# Fitting a nanobody to a glycine cleavage H protein

The surface this nanobody covers spans loops, strands and helices of glycine cleavage system H protein 1 from Pseudomonas aeruginosa. All structures and binding effects here are inferred by computation, not observed in experiments.

Target sequence: MSKLRFTTDHEWLRQDDDGLLTVGITAYAQDALGDVVFVQLPELGEHAAGSEVAVLESVKAASNILMPLDGEVVAINDALPDAPELVNQDPLGEAWFFRFRPADAGAWEKLLDQAAYDRLLNANADA

Starting nanobody: QVQLQESGGGLVQAGGSLRLSCAASGGTISKYDMGWFRQAPGKEREFVAASTPLEDLTYYADSVRGRFTISRDNAKNTVYLEMNSLKPEDTAVYYCAARGLLGFGLGTAGSYDFWGQGTQVTVSS

Backbone model:
Amino acid sequence: MSKLRFTTDHEWLRQDDDGLLTVGITAYAQDALGDVVFVQLPELGEHAAGSEVAVLESVKAASNILMPLDGEVVAINDALPDAPELVNQDPLGEAWFFRFRPADAGAWEKLLDQAAYDRLLNANADA
Amino acid sequence: QVQLQESGGGLVQAGGSLRLSCAASGGTISKYDMGWFRQAPGKEREFVAASTPLEDLTYYADSVRGRFTISRDNAKNTVYLEMNSLKPEDTAVYYCAARGLLGFGLGTAGSYDFWGQGTQVTVSS
């Protein structure tokens, strides 16, 4: 069974059965970014929280995506560089970015669950 | 609107330490992602560190990890950057920045809406 949590930088993390976390950006994030034309994914191996692990470029902007938690990247989505528009079309599905093994499983529990993320979006839209 | 004022910059010798402060007014820092960026002459403004209000998660650029620490004091409405083991390469104007929680691109300067005026840090050899 999968569990889903979020960062305040609008990344989703899905907990897979093997203890790995799969990472992508939310529907809100891809909409804010606009039409994605370039994706660069991380190298495999250790990355600390805050390391640049992806670059997304849209017709509007470029964004550096930071590693959400300390861990070891073990897989990347090789399809994304060849089809960056998947980020807009299926951000929570086919456009996963990478999978990693978190260094501290307790850090994942500090992320937003779905209800908290929805409240973050709704409360801050009024601001 | 939140307004930000940096202080604590100055001249320091390599290997030394410095603590920057970012005092906020017109809003509470507990409602913002807070970041530090720096800009050396002739270079683009680059990400240094960020703090989210969620569980005090902190993020660091690789070039400063292990040497710099971002922290918050909500009672003083202030964000800090403790800089240790300073190198000449750390010489830059350091900027404090804030963004609402709907911003995207935590390490991207363009995602931040509110900026301080900057404080100069110069690291001599």

Numbering runs sequentially along each chain, without an antibody scheme. Each mutant is made from, and compared with, the parent, meaning the best design so far. Changed residues always belong to the binder, and the residues they touch belong to the target.

## The CDR2 and CDR3 loops

Glutamate 55 in CDR2 rests against the target's Lys110. Is binding tighter or looser after changing it to isoleucine?

Much tighter, by prediction, and this mutant becomes the parent. Ile55 touches Thr7, Thr8, Lys110, Leu111 and Leu112, although the binder's Leu54 loses Leu112. A branched hydrocarbon probably suits this carbon-rich patch better than a carboxylate, which is costly to remove from water.

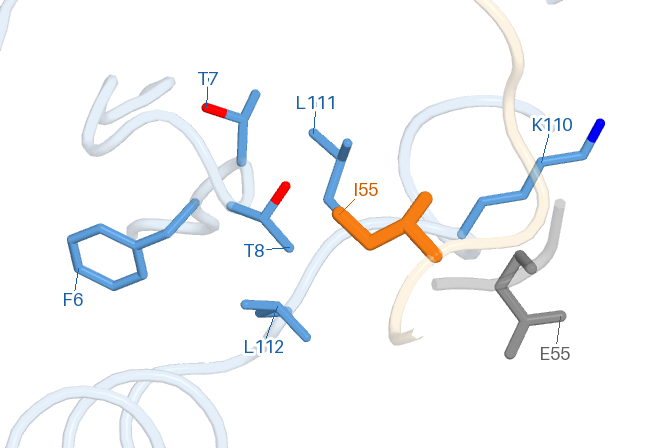
Glutamate 55 to isoleucine near Thr8, Lys110 and Leu112, with the old side chain gray, the new one orange and target residues blue. In every panel, a dashed line is a polar contact in that particular model; the text goes by what most predictions agree on, which may be fewer bonds.

In CDR3, Leu106 touches Asp9 and Leu66 and hydrogen-bonds through its backbone to Asp9, while Gly107 grazes Asn64 and Leu66. Is there any benefit from leucine 106 to aspartate with glycine 107 to serine?

None: the pair is a large predicted liability, and the parent stays. No reliable binding pose emerges. An acid beside Asp9 may be repelled, or serine may restrict the loop.

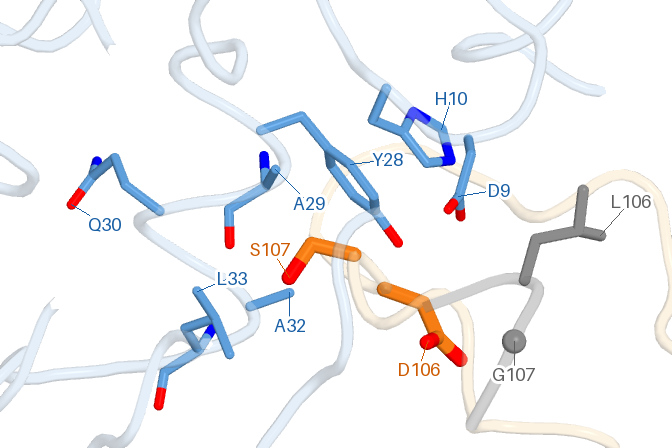
Leucine 106 to aspartate and glycine 107 to serine, laid onto the parent's pose near target Asp9, His10 and Tyr28.

Gly100 has no lasting target contact, while Leu102 lies against Tyr28 and Leu121, its backbone bonding to Tyr28. Is glycine 100 to asparagine with leucine 102 to isoleucine enhancing, neutral or detrimental?

Strongly detrimental to modelled affinity, so the pair is dropped. Asn100 finds no steady partner. Ile102 keeps the old contacts and adds Asn124 and a backbone bond to His10, while the binder's Leu57 loses Lys110. These contacts do not explain so large a decline.

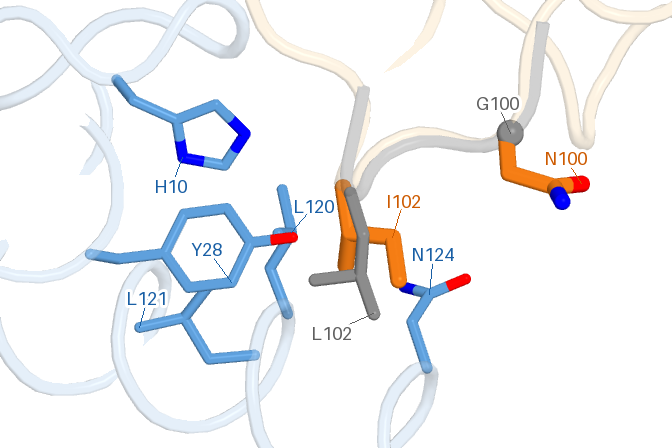
Leucine 102 to isoleucine and glycine 100 to asparagine, with target His10, Tyr28, Leu121 and Asn124.

Thr108 hydrogen-bonds to the backbone of Asn64. Does threonine 108 to aspartate tighten or loosen binding?

Neither, really, in the prediction, and the parent stays. Asp108 keeps that bond, adds one to the Asn64 side chain and touches Ser63. The binder's Leu106 loses Leu66, perhaps offsetting the gain.

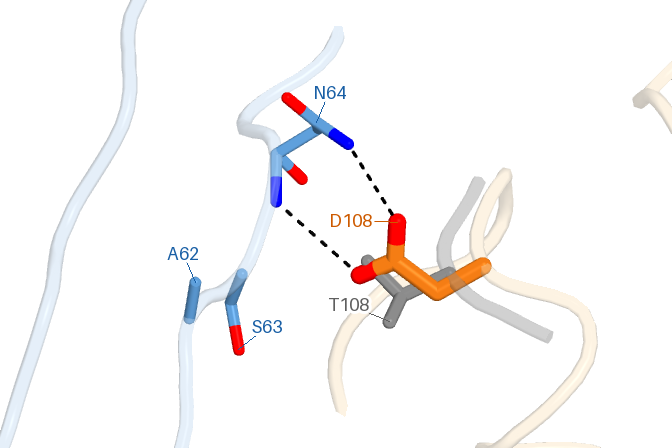
Threonine 108 to aspartate beside target Ala62, Ser63 and Asn64.

## Around the target's Thr8, Asp9 and His10

Thr52 sits against Thr8, and Gly100 has no steady partner. Does binding benefit from threonine 52 to proline with glycine 100 to asparagine?

Yes, a benefit is predicted, and both changes carry forward. Pro52 still meets Thr8, Asn100 makes no lasting contact, and the binder's Asp33 gains a hydrogen bond to Thr8. Proline may steady CDR2, though neither change is tested alone. Since Asn100 is acceptable here, suspicion for the earlier decline shifts toward Ile102.

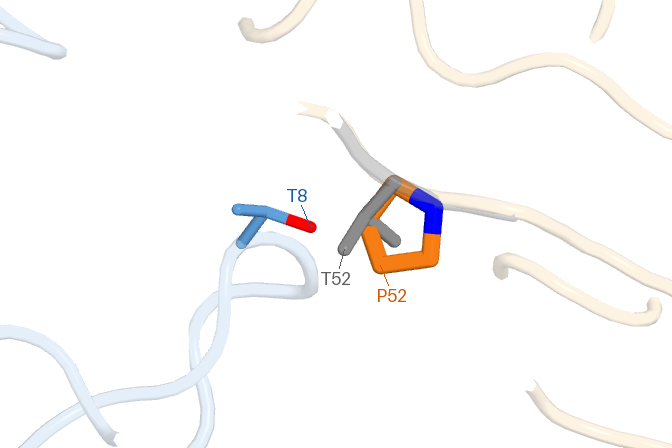
Threonine 52 to proline beside target Thr8.

Leu57 touches Leu69 and Lys110, Leu101 meets His10 and Leu120, and Leu106 meets Asp9 and Leu66. Phe104 fills a pocket lined by residues including His10, Ile25, Ala29, Leu33 and Ile65. How would you classify leucines 57 and 101 to isoleucine, phenylalanine 104 to serine and leucine 106 to valine, taken together?

Strongly detrimental to predicted binding, so the parent stays. The mutant cannot be placed with confidence. Little serine could leave the pocket empty, but the other changes may share the blame.

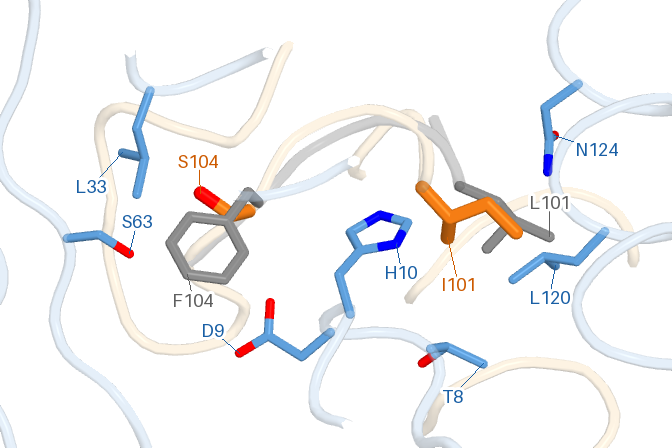
Phenylalanine 104 to serine and leucine 101 to isoleucine, with target His10, Leu33 and Leu120.

Gly103 bonds through its backbone to His10. Is binding tighter or looser after glycine 103 to alanine?

Computed binding is about the same, and the parent stays. Ala103 keeps the bond, suggesting that the loop accepts a methyl group without profiting from it.

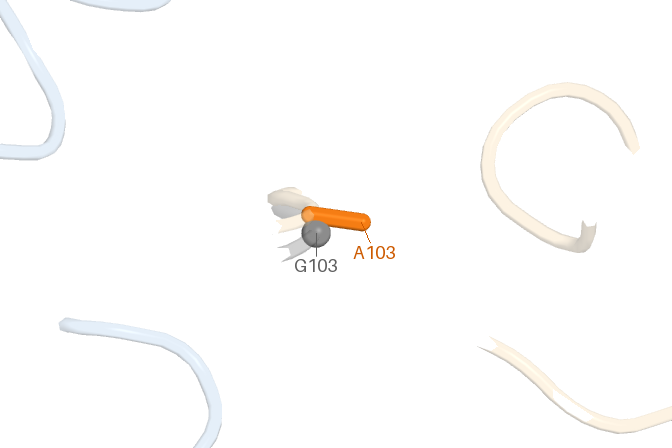
Glycine 103 to alanine, with no target residue near enough to draw.

## The Asn64 strand and other flanking contacts

Leu57 leans on Leu69 and Lys110, Gly103 bonds to His10, Thr108 bonds to Asn64, and Asp113 has no steady partner. Is anything gained by combining leucine 57 to isoleucine, glycine 103 to alanine, threonine 108 to aspartate and aspartate 113 to alanine?

Yes, predicted binding improves, and this becomes the parent. Asp108 adds contact with Ser63 and Asn64, including a bond to the latter's side chain. The other positions keep their contact patterns. Ala103 and Asp108 are each neutral alone, so the gain may come from Ile57, Ala113 or the combination.

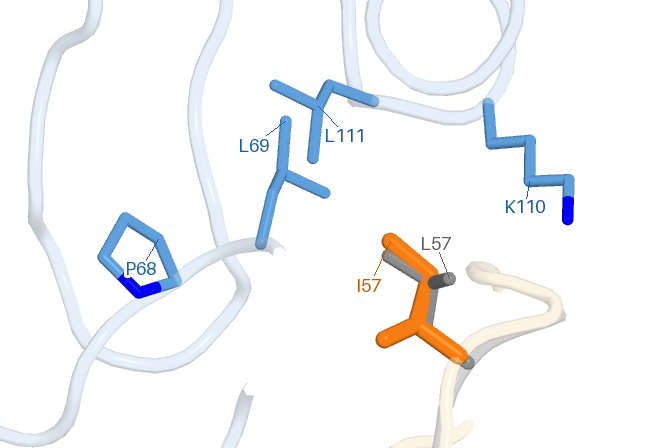
Leucine 57 to isoleucine near target Leu69 and Lys110.

Leu101 touches Leu120 and bonds through its backbone to His10, while Asp108 engages Ser63 and Asn64. Is leucine 101 to asparagine with aspartate 108 to serine enhancing, neutral or detrimental?

Detrimental, as modelled, and neither is kept. Asn101 retains its contacts and adds a bond to the Leu120 backbone, while Ser108 keeps only the bond to the Asn64 backbone. Polarity beside Leu120, or reduced contact with the strand, may outweigh the new bond.

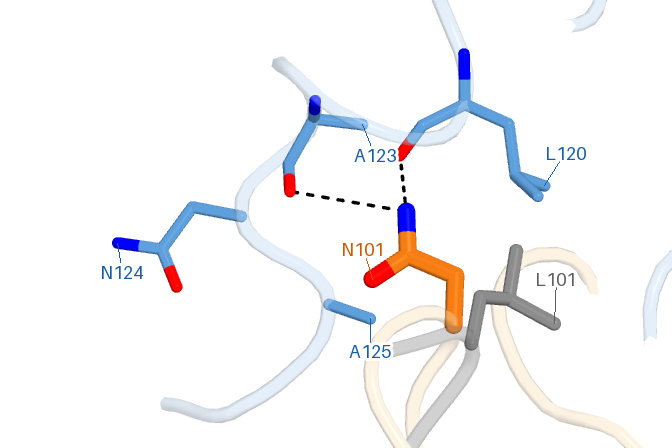
Leucine 101 to asparagine near target Leu120 and Asn124.

Asp108 lies along Ser63 and hydrogen-bonds to Asn64. Tighter or looser after aspartate 108 to asparagine?

Neither, by prediction, so aspartate stays. Asn108 loses the bonds and only brushes Ala62 and Ser63. Those bonds probably contribute little, as is common where water can substitute.

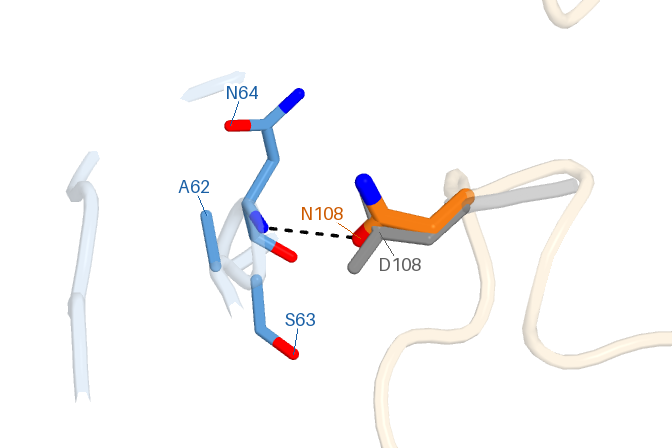
Aspartate 108 to asparagine beside target Ala62, Ser63 and Asn64.

## The pocket and the helices

Pro53 skims Thr8, and Phe104 occupies the largely hydrophobic pocket. Is there any benefit from proline 53 to threonine with phenylalanine 104 to lysine?

No benefit and no harm are predicted, and the parent stays. Thr53 has no steady contact. Lys104 gives up most pocket contacts but keeps Ala29, bonds to the Asp9 backbone and forms salt bridges with Asp9 and Glu11. The binder's Asp33 loses Thr8, and its Ile57 loses Leu69. Charge pairing plausibly compensates for the lost packing.

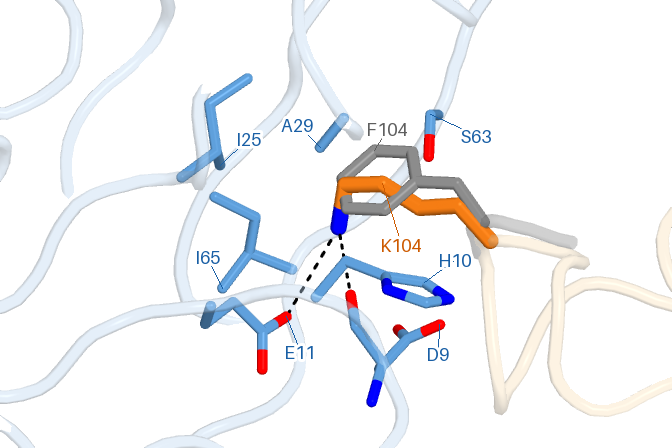
Phenylalanine 104 to lysine among target Asp9, Glu11, Ala29 and Ile65.

Tyr59 rests on Ala49, Gly50 and Pro68, bonding to the Pro68 backbone. Leu102 meets Tyr28, Leu121 and Asn124 on the helices. How would you classify tyrosine 59 to arginine with leucine 102 to glycine?

Strongly detrimental to computed affinity, and the pair is dropped. Arg59 keeps those neighbors, pairs with Glu11 and bonds to the backbone of Leu66 instead. Gly102 has only backbone bonds, to Tyr28 and Asn124, and the binder's Leu101 gains one to Asn124. New polar contacts may not repay the loss of leucine or the aromatic ring.

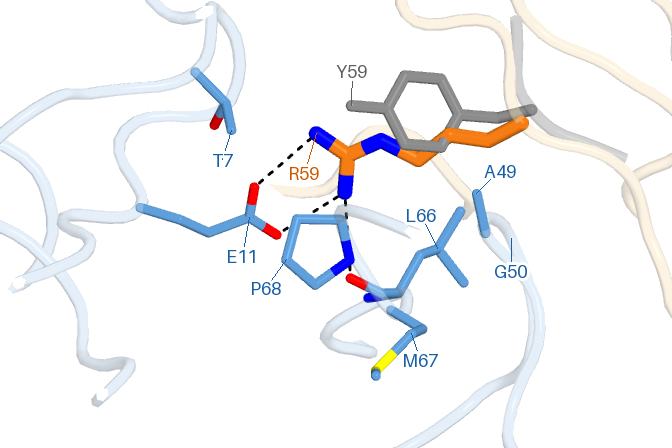
Tyrosine 59 to arginine near target Glu11, Leu66 and Pro68.

Arg99 forms a salt bridge with Asp9 and bonds to the Thr8 backbone. Leu101 touches Leu120, Leu102 spans the helices, and Leu106 meets Asp9 and Leu66. Tighter or looser after arginine 99 to threonine, leucine 101 to tyrosine, and leucines 102 and 106 to isoleucine?

Much looser, by prediction, so the parent stays. Thr99 disengages, Ile102 loses Leu121 and its bond to Tyr28, and the binder's Phe104 loses Asp9. Tyr101 adds Asn124, Ile106 keeps its contacts, and the binder's Pro53 settles against Thr8. The missing salt bridge and Ile102 are both plausible causes.

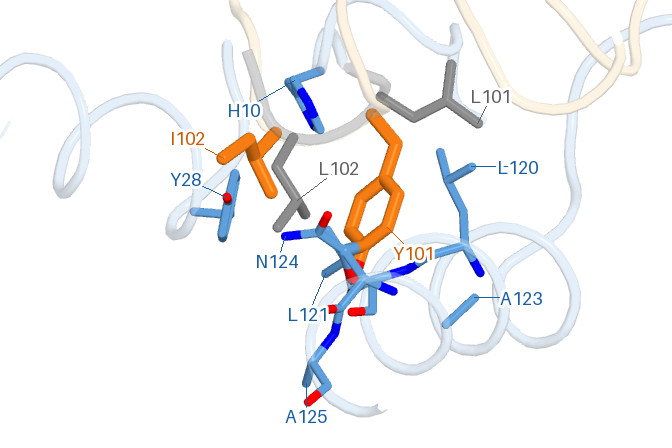
Leucine 101 to tyrosine and leucine 102 to isoleucine, with target Tyr28, Leu120, Leu121 and Asn124.

## The patches at Leu112 and Pro68

Ile55 now nestles against Leu111 and Leu112. Does isoleucine 55 to arginine bring any benefit?

None: it is a large predicted liability and is not kept. No dependable pose is found. Together with the glutamate result, this suggests that the patch disfavors either charge.

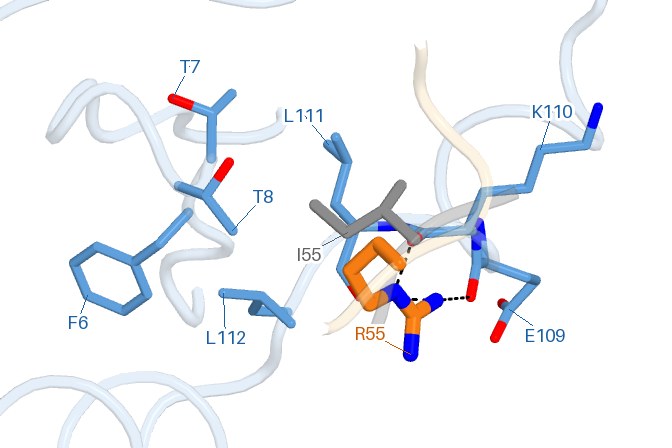
Isoleucine 55 to arginine near target Lys110, Leu111 and Leu112.

Ile55 touches those same leucines, and Tyr59 bonds to the Pro68 backbone. Is isoleucine 55 to phenylalanine with tyrosine 59 to phenylalanine enhancing, neutral or detrimental?

Strongly detrimental, as modelled, and the parent stays. The mutant's placement is uncertain. A ring may be too bulky at 55, or the lost hydroxyl at 59 may matter.

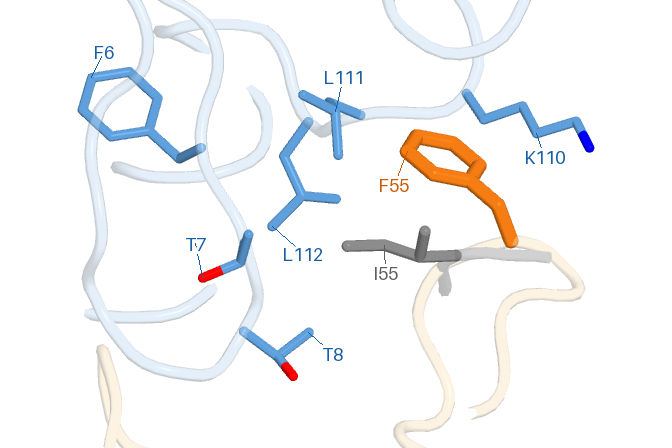
Isoleucine 55 to phenylalanine, laid onto the parent's pose near target Thr8, Leu111 and Leu112.

Tyr59 covers Ala49, Gly50 and Pro68, while Leu106 contacts Asp9 and Leu66. Tighter or looser after tyrosine 59 to asparagine with leucine 106 to tyrosine?

Far looser binding is expected, and neither change is kept. The complex has no trustworthy pose. Asparagine may be too short to reach Pro68, and tyrosine may crowd Leu66.

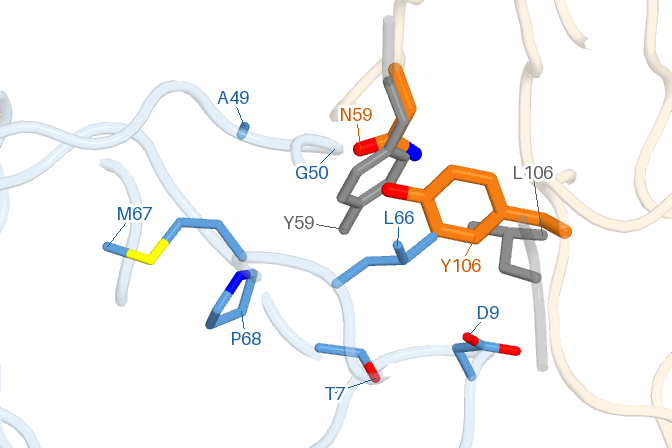
Leucine 106 to tyrosine and tyrosine 59 to asparagine, with target Asp9, Leu66 and Pro68.

## The whole interface

The best design carries Pro52, Ile55, Ile57, Asn100, Ala103, Asp108 and Ala113. It is predicted to bind far better than the start, with a confidently modelled interface.

Final nanobody: QVQLQESGGGLVQAGGSLRLSCAASGGTISKYDMGWFRQAPGKEREFVAASPPLIDITYYADSVRGRFTISRDNAKNTVYLEMNSLKPEDTAVYYCAARNLLAFGLGDAGSYAFWGQGTQVTVSS

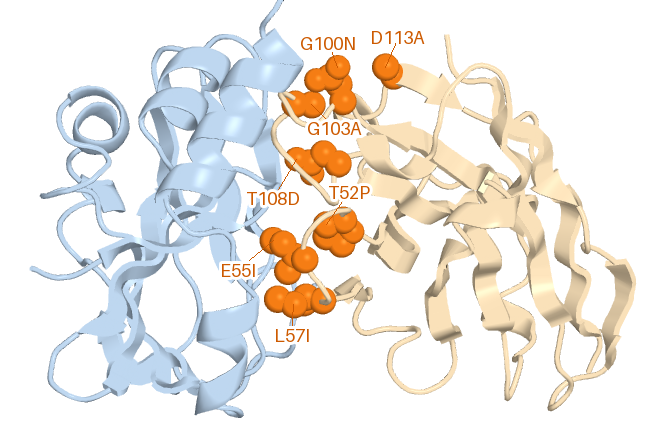
The final complex, with the target pale blue, the binder pale orange and side chains that differ from the start as orange spheres.

The predictions most clearly favor isoleucine over a charged side chain at binder position 55, facing the target's Leu111 and Leu112. Less directly, combined changes support keeping Tyr59 against Pro68, Arg99 paired with Asp9, Leu101 and Leu102 on the helices, and Leu106 beside Leu66. The CDR3 backbone bonds to Asp9, His10 and Tyr28 persist from start to finish.

Binder position 104 appears to need either an aromatic ring for the pocket or a long, positive side chain that reaches the nearby acids. Position 103 accepts glycine or alanine, and 108 accepts several small polar residues. The predictions favor avoiding charge at 55, and treating mutants that reshape Tyr59 or the CDR3 leucines with caution, even when they add hydrogen bonds.